Engineer: What surface does this minibinder cover on translation initiation factor 5A from the TACK group?

Target: MSKPVDLGSVKEGSYIIIDDEPCRVVNREHFKPGKHGAAKIRLVAISIFTGSKKSIVAGVDSRVEVPMIDKRSGQIISTTQASVQVMDLQTFVVFETPTPPESEVGGPLSPGAEVEYWSVMGRNKIMRIKGGT

Starting binder: QLSLAAYKRIRRFVRRTLRWLRRKRKKAIKAGDTKLAQRPQNAIEALQAILAETEQPIEELEAQQ

The two are predicted to dock like this:
């Protein structure tokens, strides 16, 4: 799910959809190409799911889409070499996702650990281990 | 590739979680709320599959000891 906004309203640290990928904006700059050009924004963002850099250059009034991000709590059920299985603590939906690097989530994942994960555009990503248990 | 201890940890946690889910399902059925009971039932089915996947690795690793 997403909604349209003007590119000029999208700030660093917020989220934008580029090429059907939800991305976190890491840099933006205004510039004016030539003496007679309309003001433009150069925006660089990192895909939430792939880590790829994406960029867009467009006028400040250009319409872009921002993603709806659903921040949820889950519990790690199993850990294999390549993947982990997570159960959502509210809905009990169980999903499998590639094992995230420990640095991305704050440590090793083990059965019973509680995590915050994000559901965005039908995809899930473990974001961090929740403290205290 | 996981250690025996790691597989046993998964098995133990999955068994505990299954007991908890079965209680939630039972409570929902007793209350007559079949839609609510479906949530734990879906999780029960997924966890039963995970539990079954631990059985062979545990047997093989125990046989190596």
């Amino acid at each position: 799910m997403s909604k349209p906004v003007d590119l000029g309203s999208v700030k660093e640290g917020s989220y934008i959809i580029i090429d059907d990928e939800p991305c976190r904006v890491v840099n933006r700059e205004h510039f004016k190409p030539g003496k007679h050009g309309a003001a433009k924004i150069r925006l660089v963002a990192i895909s939430i799911f792939t880590g790829s850099k994406k960029s867009i250059v467009a006028g400040v009034d250009s319409r872009v889409e921002v993603p709806m991000i659903d921040k949820r709590s889950g519990q790690i059920i199993s850990t294999t070499q390549a993947s982990v299985q997570v159960m959502d603590l509210q809905t009990f939906v169980v999903f499998e996702t590639p094992t995230p690097p420990e640095s991305e989530v704050g440590g090793p994942l083990s059965p019973g650990a509680e995590v915050e994960y994000w559901s965005v555009m039908g995809r899930n990503k473990i974001m961090r281990i929740k403290g205290g248990t | 590739q996981l250690s025996l201890a790691a597989y046993k940890r998964i098995r133990r946690f999955v068994r505990r979680t299954l007991r908890w889910l079965r209680r939630k399902r039972k409570k929902a059925i007793k209350a007559g709320d079949t839609k609510l009971a479906q949530r734990p039932q879906n999780a029960i089915e997924a966890l039963q599959a995970i539990l079954a996947e631990t059985e062979q690795p545990i047997e093989e690793l125990e046989a190596q000891q």

Analyst: Its helices lie across strands and loops bearing the target's hydrophobic Ile77, Met87, Phe92 and Val94, with polar residues nearby. All structures and outcomes here are computed predictions, untested by experiment.

Engineer: Each candidate mutates the parent, the best binder so far. What about glycine in place of Arg39 and arginine in place of Pro40?

Analyst: Predicted affinity falls sharply. In the parent, Arg39 meets target Thr91 and Pro40 meets target Phe92. The candidate cannot be placed reliably, so its contacts are unknown.

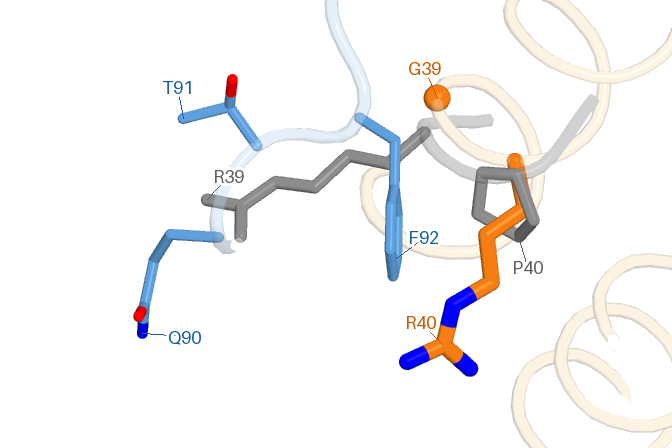
Glycine in place of Arg39 and arginine in place of Pro40 on the parent's pose, with old side chains gray, new ones orange, and target Gln90, Thr91 and Phe92 blue. Throughout, dashed lines are the polar contacts of just the one model drawn; a bond that most other predictions lack is treated as absent in the text.

Engineer: Tyrosine in place of Leu2, serine in place of Ile10, lysine in place of Phe13 and phenylalanine in place of Trp20?

Analyst: That scores below the parent, with uncertain placement. Ile10 originally rests against target Ser78, and Phe13 against target Gln75, Ile77, Pro111 and Gly112. Serine and lysine may preserve that fit poorly.

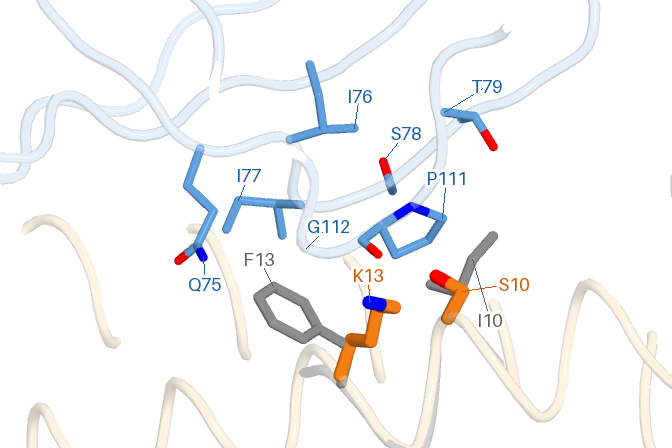
Lysine in place of Phe13 and serine in place of Ile10, on the parent's pose near target Ile77 and Ser78.

Engineer: Arginine in place of Gln1, lysine in place of Leu2, glutamine in place of Arg39 and tyrosine in place of Ala46?

Analyst: Predicted binding is much weaker. The parent's contacts with target Thr80, Thr91 and Val94 are all at stake, and no dependable structure shows which matters.

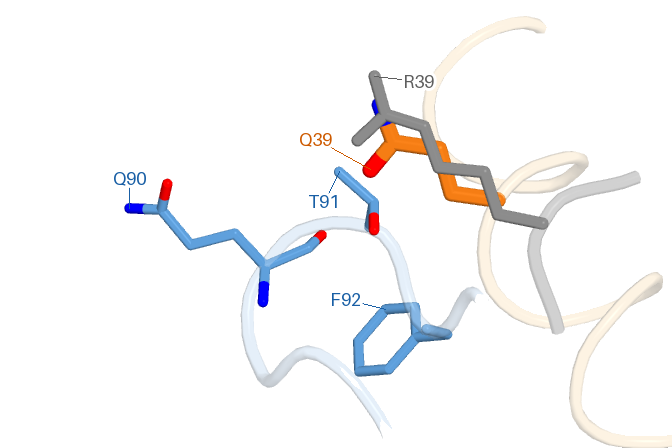
Glutamine in place of Arg39, near target Thr91.

Engineer: Arginine in place of Lys24 and methionine in place of Ala43?

Analyst: It underperforms badly in silico. Both original residues touch target Phe92. Larger ones might crowd that ring in the parent's arrangement, though the new arrangement is unresolved.

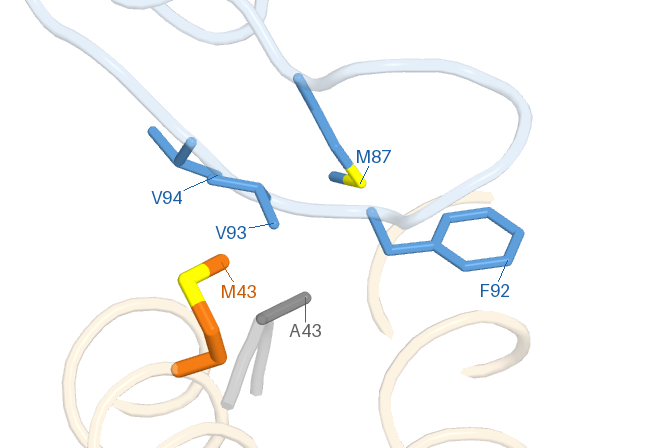
Methionine in place of Ala43, near target Met87 and Phe92.

Engineer: Phenylalanine in place of Ile10 and tyrosine in place of Phe13?

Analyst: Predicted affinity decreases steeply, leaving no trustworthy pose. The added bulk may fit poorly where the parent meets target Ser78 and Pro111.

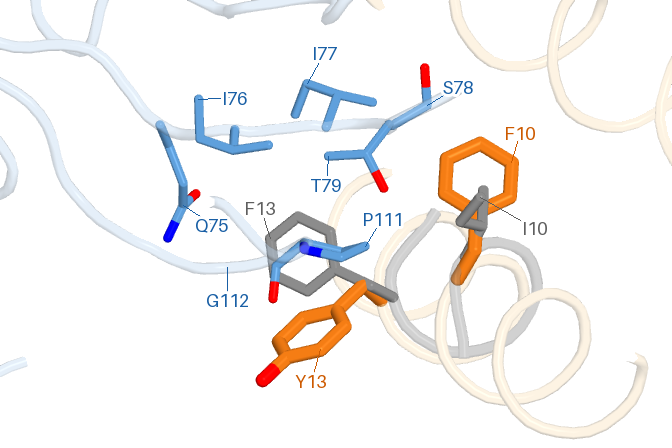
Tyrosine in place of Phe13 and phenylalanine in place of Ile10, on the parent's pose near target Ser78 and Pro111.

Engineer: Valine in place of Ile10 and glycine in place of Ala46?

Analyst: This scores far below the parent, and its position is unclear. Shorter side chains could lose touch with target Ser78 and Val94.

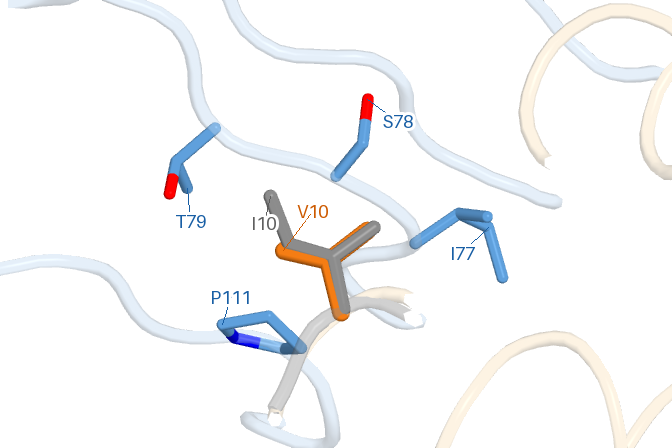
Valine in place of Ile10, on the parent's pose near target Ser78.

Engineer: Arginine in place of Gln1, tyrosine in place of Leu2, arginine in place of Ala43 and glycine in place of Leu47?

Analyst: Predicted affinity is essentially unchanged, so the parent stays. The binder sits differently: position 2 moves from target Thr80 to Gln85 and Val94, and position 47 leaves target Ile77. Position 43 trades target Phe92 for hydrogen bonds to target Gln90 and the Leu89 and Gln90 backbone, which may compensate.

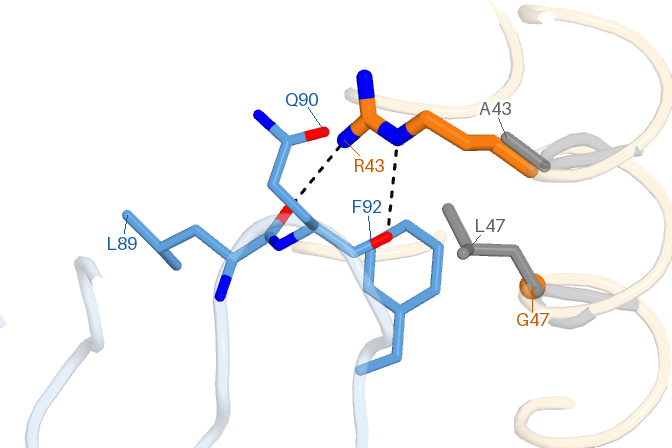
Arginine in place of Ala43 and glycine in place of Leu47, with the parent overlaid on the new pose near target Leu89, Gln90 and Phe92.

Engineer: Valine in place of Thr17 and glutamate in place of Ile29?

Analyst: Predicted affinity rises, and this becomes the parent. Thr17 only grazes target Met87, whereas valine settles against it. Exchanging a hydroxyl for a methyl plausibly suits that nonpolar neighbour. Position 29 makes no lasting contact, but could contribute indirectly.

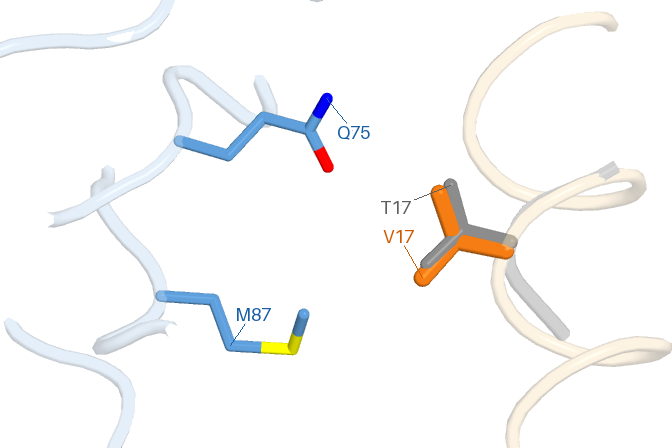
Valine in place of Thr17, near target Gln75 and Met87.

Engineer: Aspartate in place of Gln1, methionine in place of both Phe13 and Leu21, and valine in place of Leu47?

Analyst: Predicted binding is far weaker, with no settled placement. Losing the ring beside target Pro111 may hurt, as may reshaping contacts with target Ile77, Met87 and Phe92.

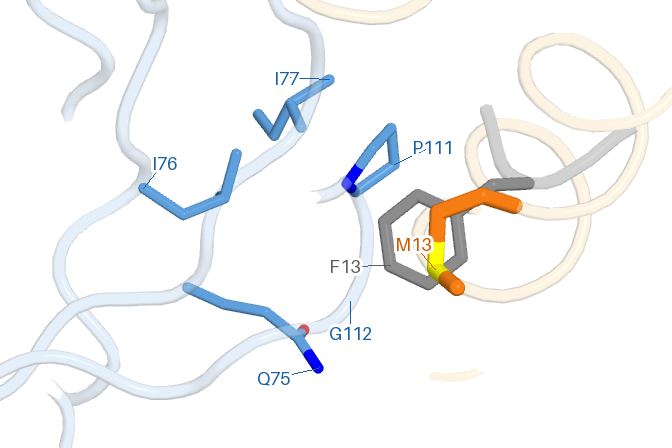
Methionine in place of Phe13, near target Ile77 and Pro111.

Engineer: Phenylalanine in place of Leu2 and threonine in place of Val17?

Analyst: The pair underperforms heavily in silico and lacks a reliable pose. Restoring a hydroxyl near target Met87 may be costly, but so may a ring near target Thr80.

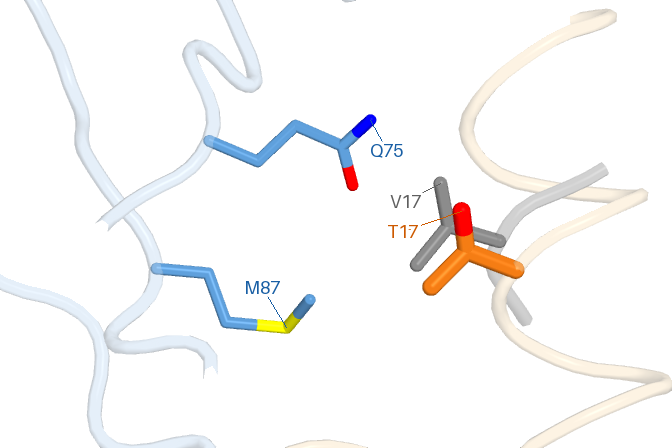
Threonine in place of Val17, near target Gln75 and Met87.

Engineer: Methionine in place of Val17, aspartate in place of Leu21, lysine in place of Ala46 and leucine in place of Ile50?

Analyst: Predicted affinity falls a long way. The new contacts are uncertain, but charges probably fare poorly where the parent covers target Met87, Phe92 and Val94, since burial strips away their water.

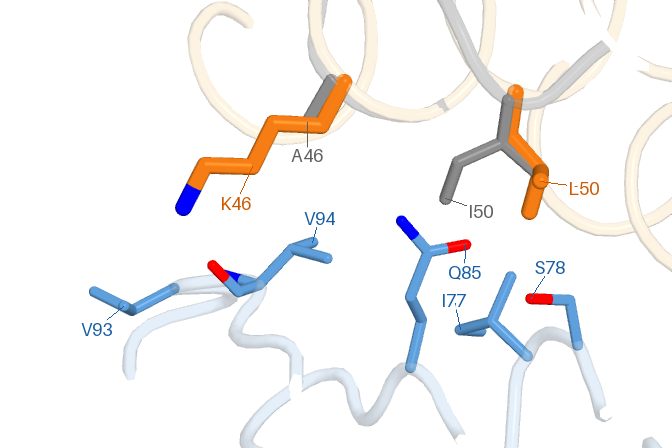
Leucine in place of Ile50 and lysine in place of Ala46, on the parent's pose near target Gln85 and Val94.

Engineer: Alanine in place of Pro40 and glycine in place of Ala43?

Analyst: This outperforms the parent in silico, and both mutations carry forward. Ala40 keeps the contact with target Phe92, Gly43 only brushes it, and binder Leu21 loses target Met87. Contacts don't explain the gain; removing proline may steady the second helix.

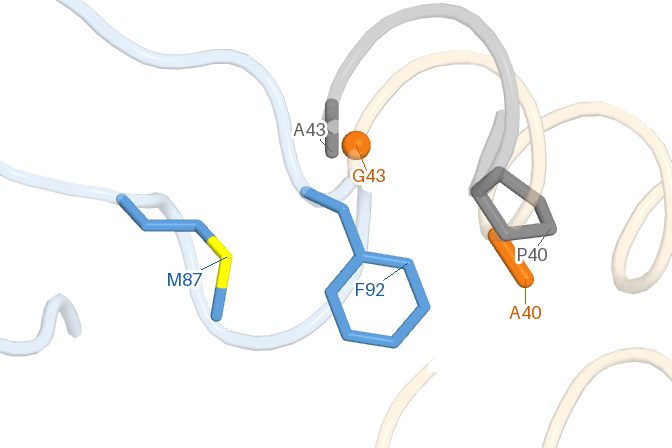
Glycine in place of Ala43 and alanine in place of Pro40, near target Met87 and Phe92.

Engineer: Serine in place of Leu21 and glutamate in place of Arg39?

Analyst: Predicted affinity decreases greatly, and the pose is doubtful. Serine offers target Phe92 less nonpolar surface, while glutamate reverses the charge beside target Thr91. Either could be responsible.

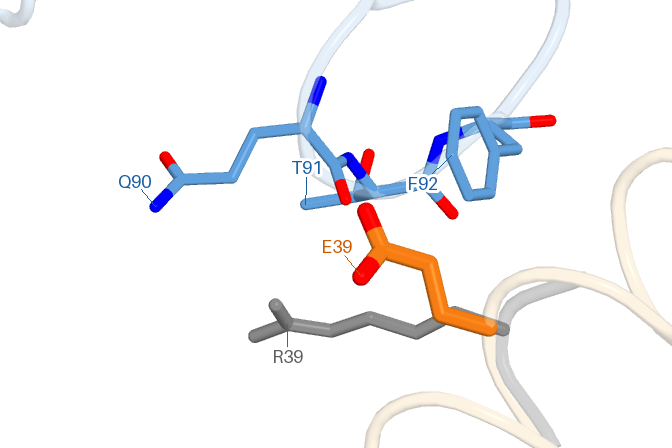
Glutamate in place of Arg39, on the parent's pose near target Thr91.

Engineer: Methionine in place of Leu2 and glutamate in place of Leu47?

Analyst: It scores far below the parent, without a credible placement. The leucines meet target Thr80 and Ile77 respectively, and a carboxylate is probably a poor partner for isoleucine.

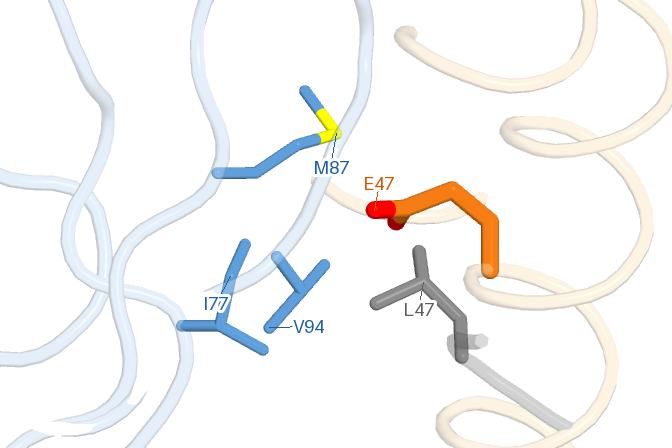
Glutamate in place of Leu47, near target Ile77, Met87 and Val94.

Engineer: Glutamine in place of Ile10 and tyrosine in place of Leu21?

Analyst: Predicted binding is much weaker. Gln10 adds hydrogen bonds to target Thr79, and Tyr21 reaches target Met87 as well as Phe92. However, binder Leu2 loses target Thr80 and binder Val17 loses target Met87, which may outweigh those additions.

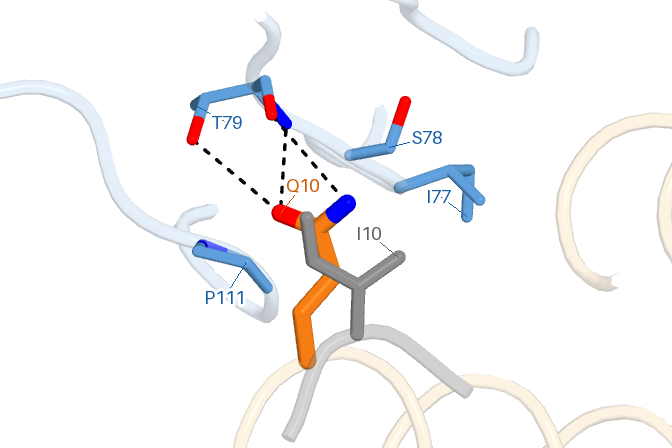
Glutamine in place of Ile10, near target Ser78 and Thr79.

Engineer: Isoleucine in place of Phe13, phenylalanine in place of both Leu21 and Leu36, and glutamine in place of Arg39?

Analyst: In silico it underperforms by a wide margin. With placement unresolved, both the missing ring beside target Pro111 and crowding around target Phe92 remain possible causes.

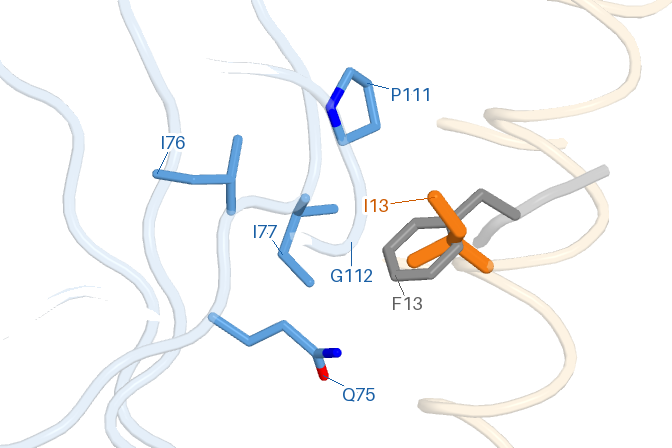
Isoleucine in place of Phe13, near target Ile77 and Pro111.

Engineer: Histidine in place of Phe13, isoleucine in place of Leu21, arginine in place of Glu29 and glutamate in place of Lys35?

Analyst: Predicted affinity increases, and all four are kept. Like phenylalanine, His13 lies against target Ile77, Pro111 and Gly112, but it adds hydrogen bonds to target Gln75 and the Ile76 and Gly112 backbone. Ile21 spans target Met87 and Phe92, while positions 29 and 35 have no stable target partner. Binder Val17 shifts from target Met87 to Ile77, binder Trp20 gains target Leu89, and binder Arg39 loses target Thr91. A polar ring seems to suit its partly polar surroundings, though no candidate isolates it.

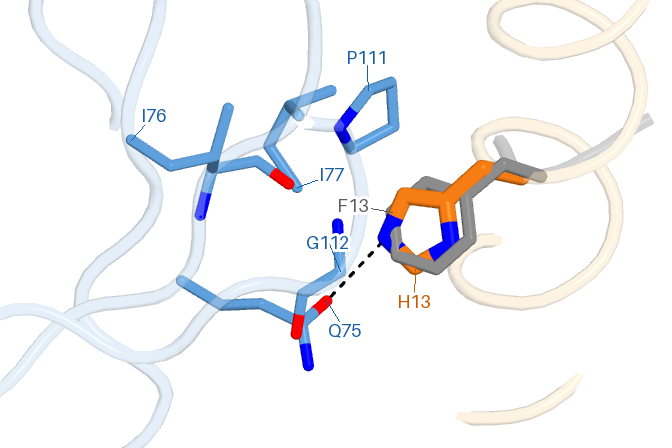
Histidine in place of Phe13, near target Gln75, Ile76 and Gly112.

Engineer: Which design is best overall?

Analyst: That last candidate, which scores far above the start: QLSLAAYKRIRRHVRRVLRWIRRKRKKARKAGDTELAQRAQNGIEALQAILAETEQPIEELEAQQ

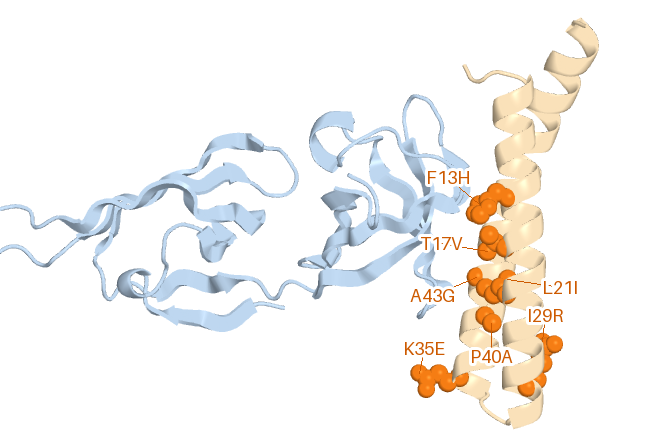
The final complex, with the target pale blue, the binder pale orange and side chains that differ from the start as orange spheres.

Engineer: What does this target want from a binder?

Analyst: The predictions favor nonpolar cover for its hydrophobic patch. Binder Trp20, Ile21, Lys24, Leu36 and Ala40 surround target Phe92. Binder Val17, Leu47 and Ile50 cover target Ile77, with Ile21 and Leu47 also meeting target Met87, and the binder's small Ala46 meeting target Val94. Binder Leu2 and Ile10 rest on target Thr80 and Ser78.

They also favor a compact, hydrogen-bonding ring at binder position 13 and, in this pose, small residues at 40 and 43. They disfavor charges at 21, 46 and 47, aromatic rings at 10 and 21, and hydrogen bonds gained at the expense of packing elsewhere. Because the mutations come in groups, each single-position preference remains an inference.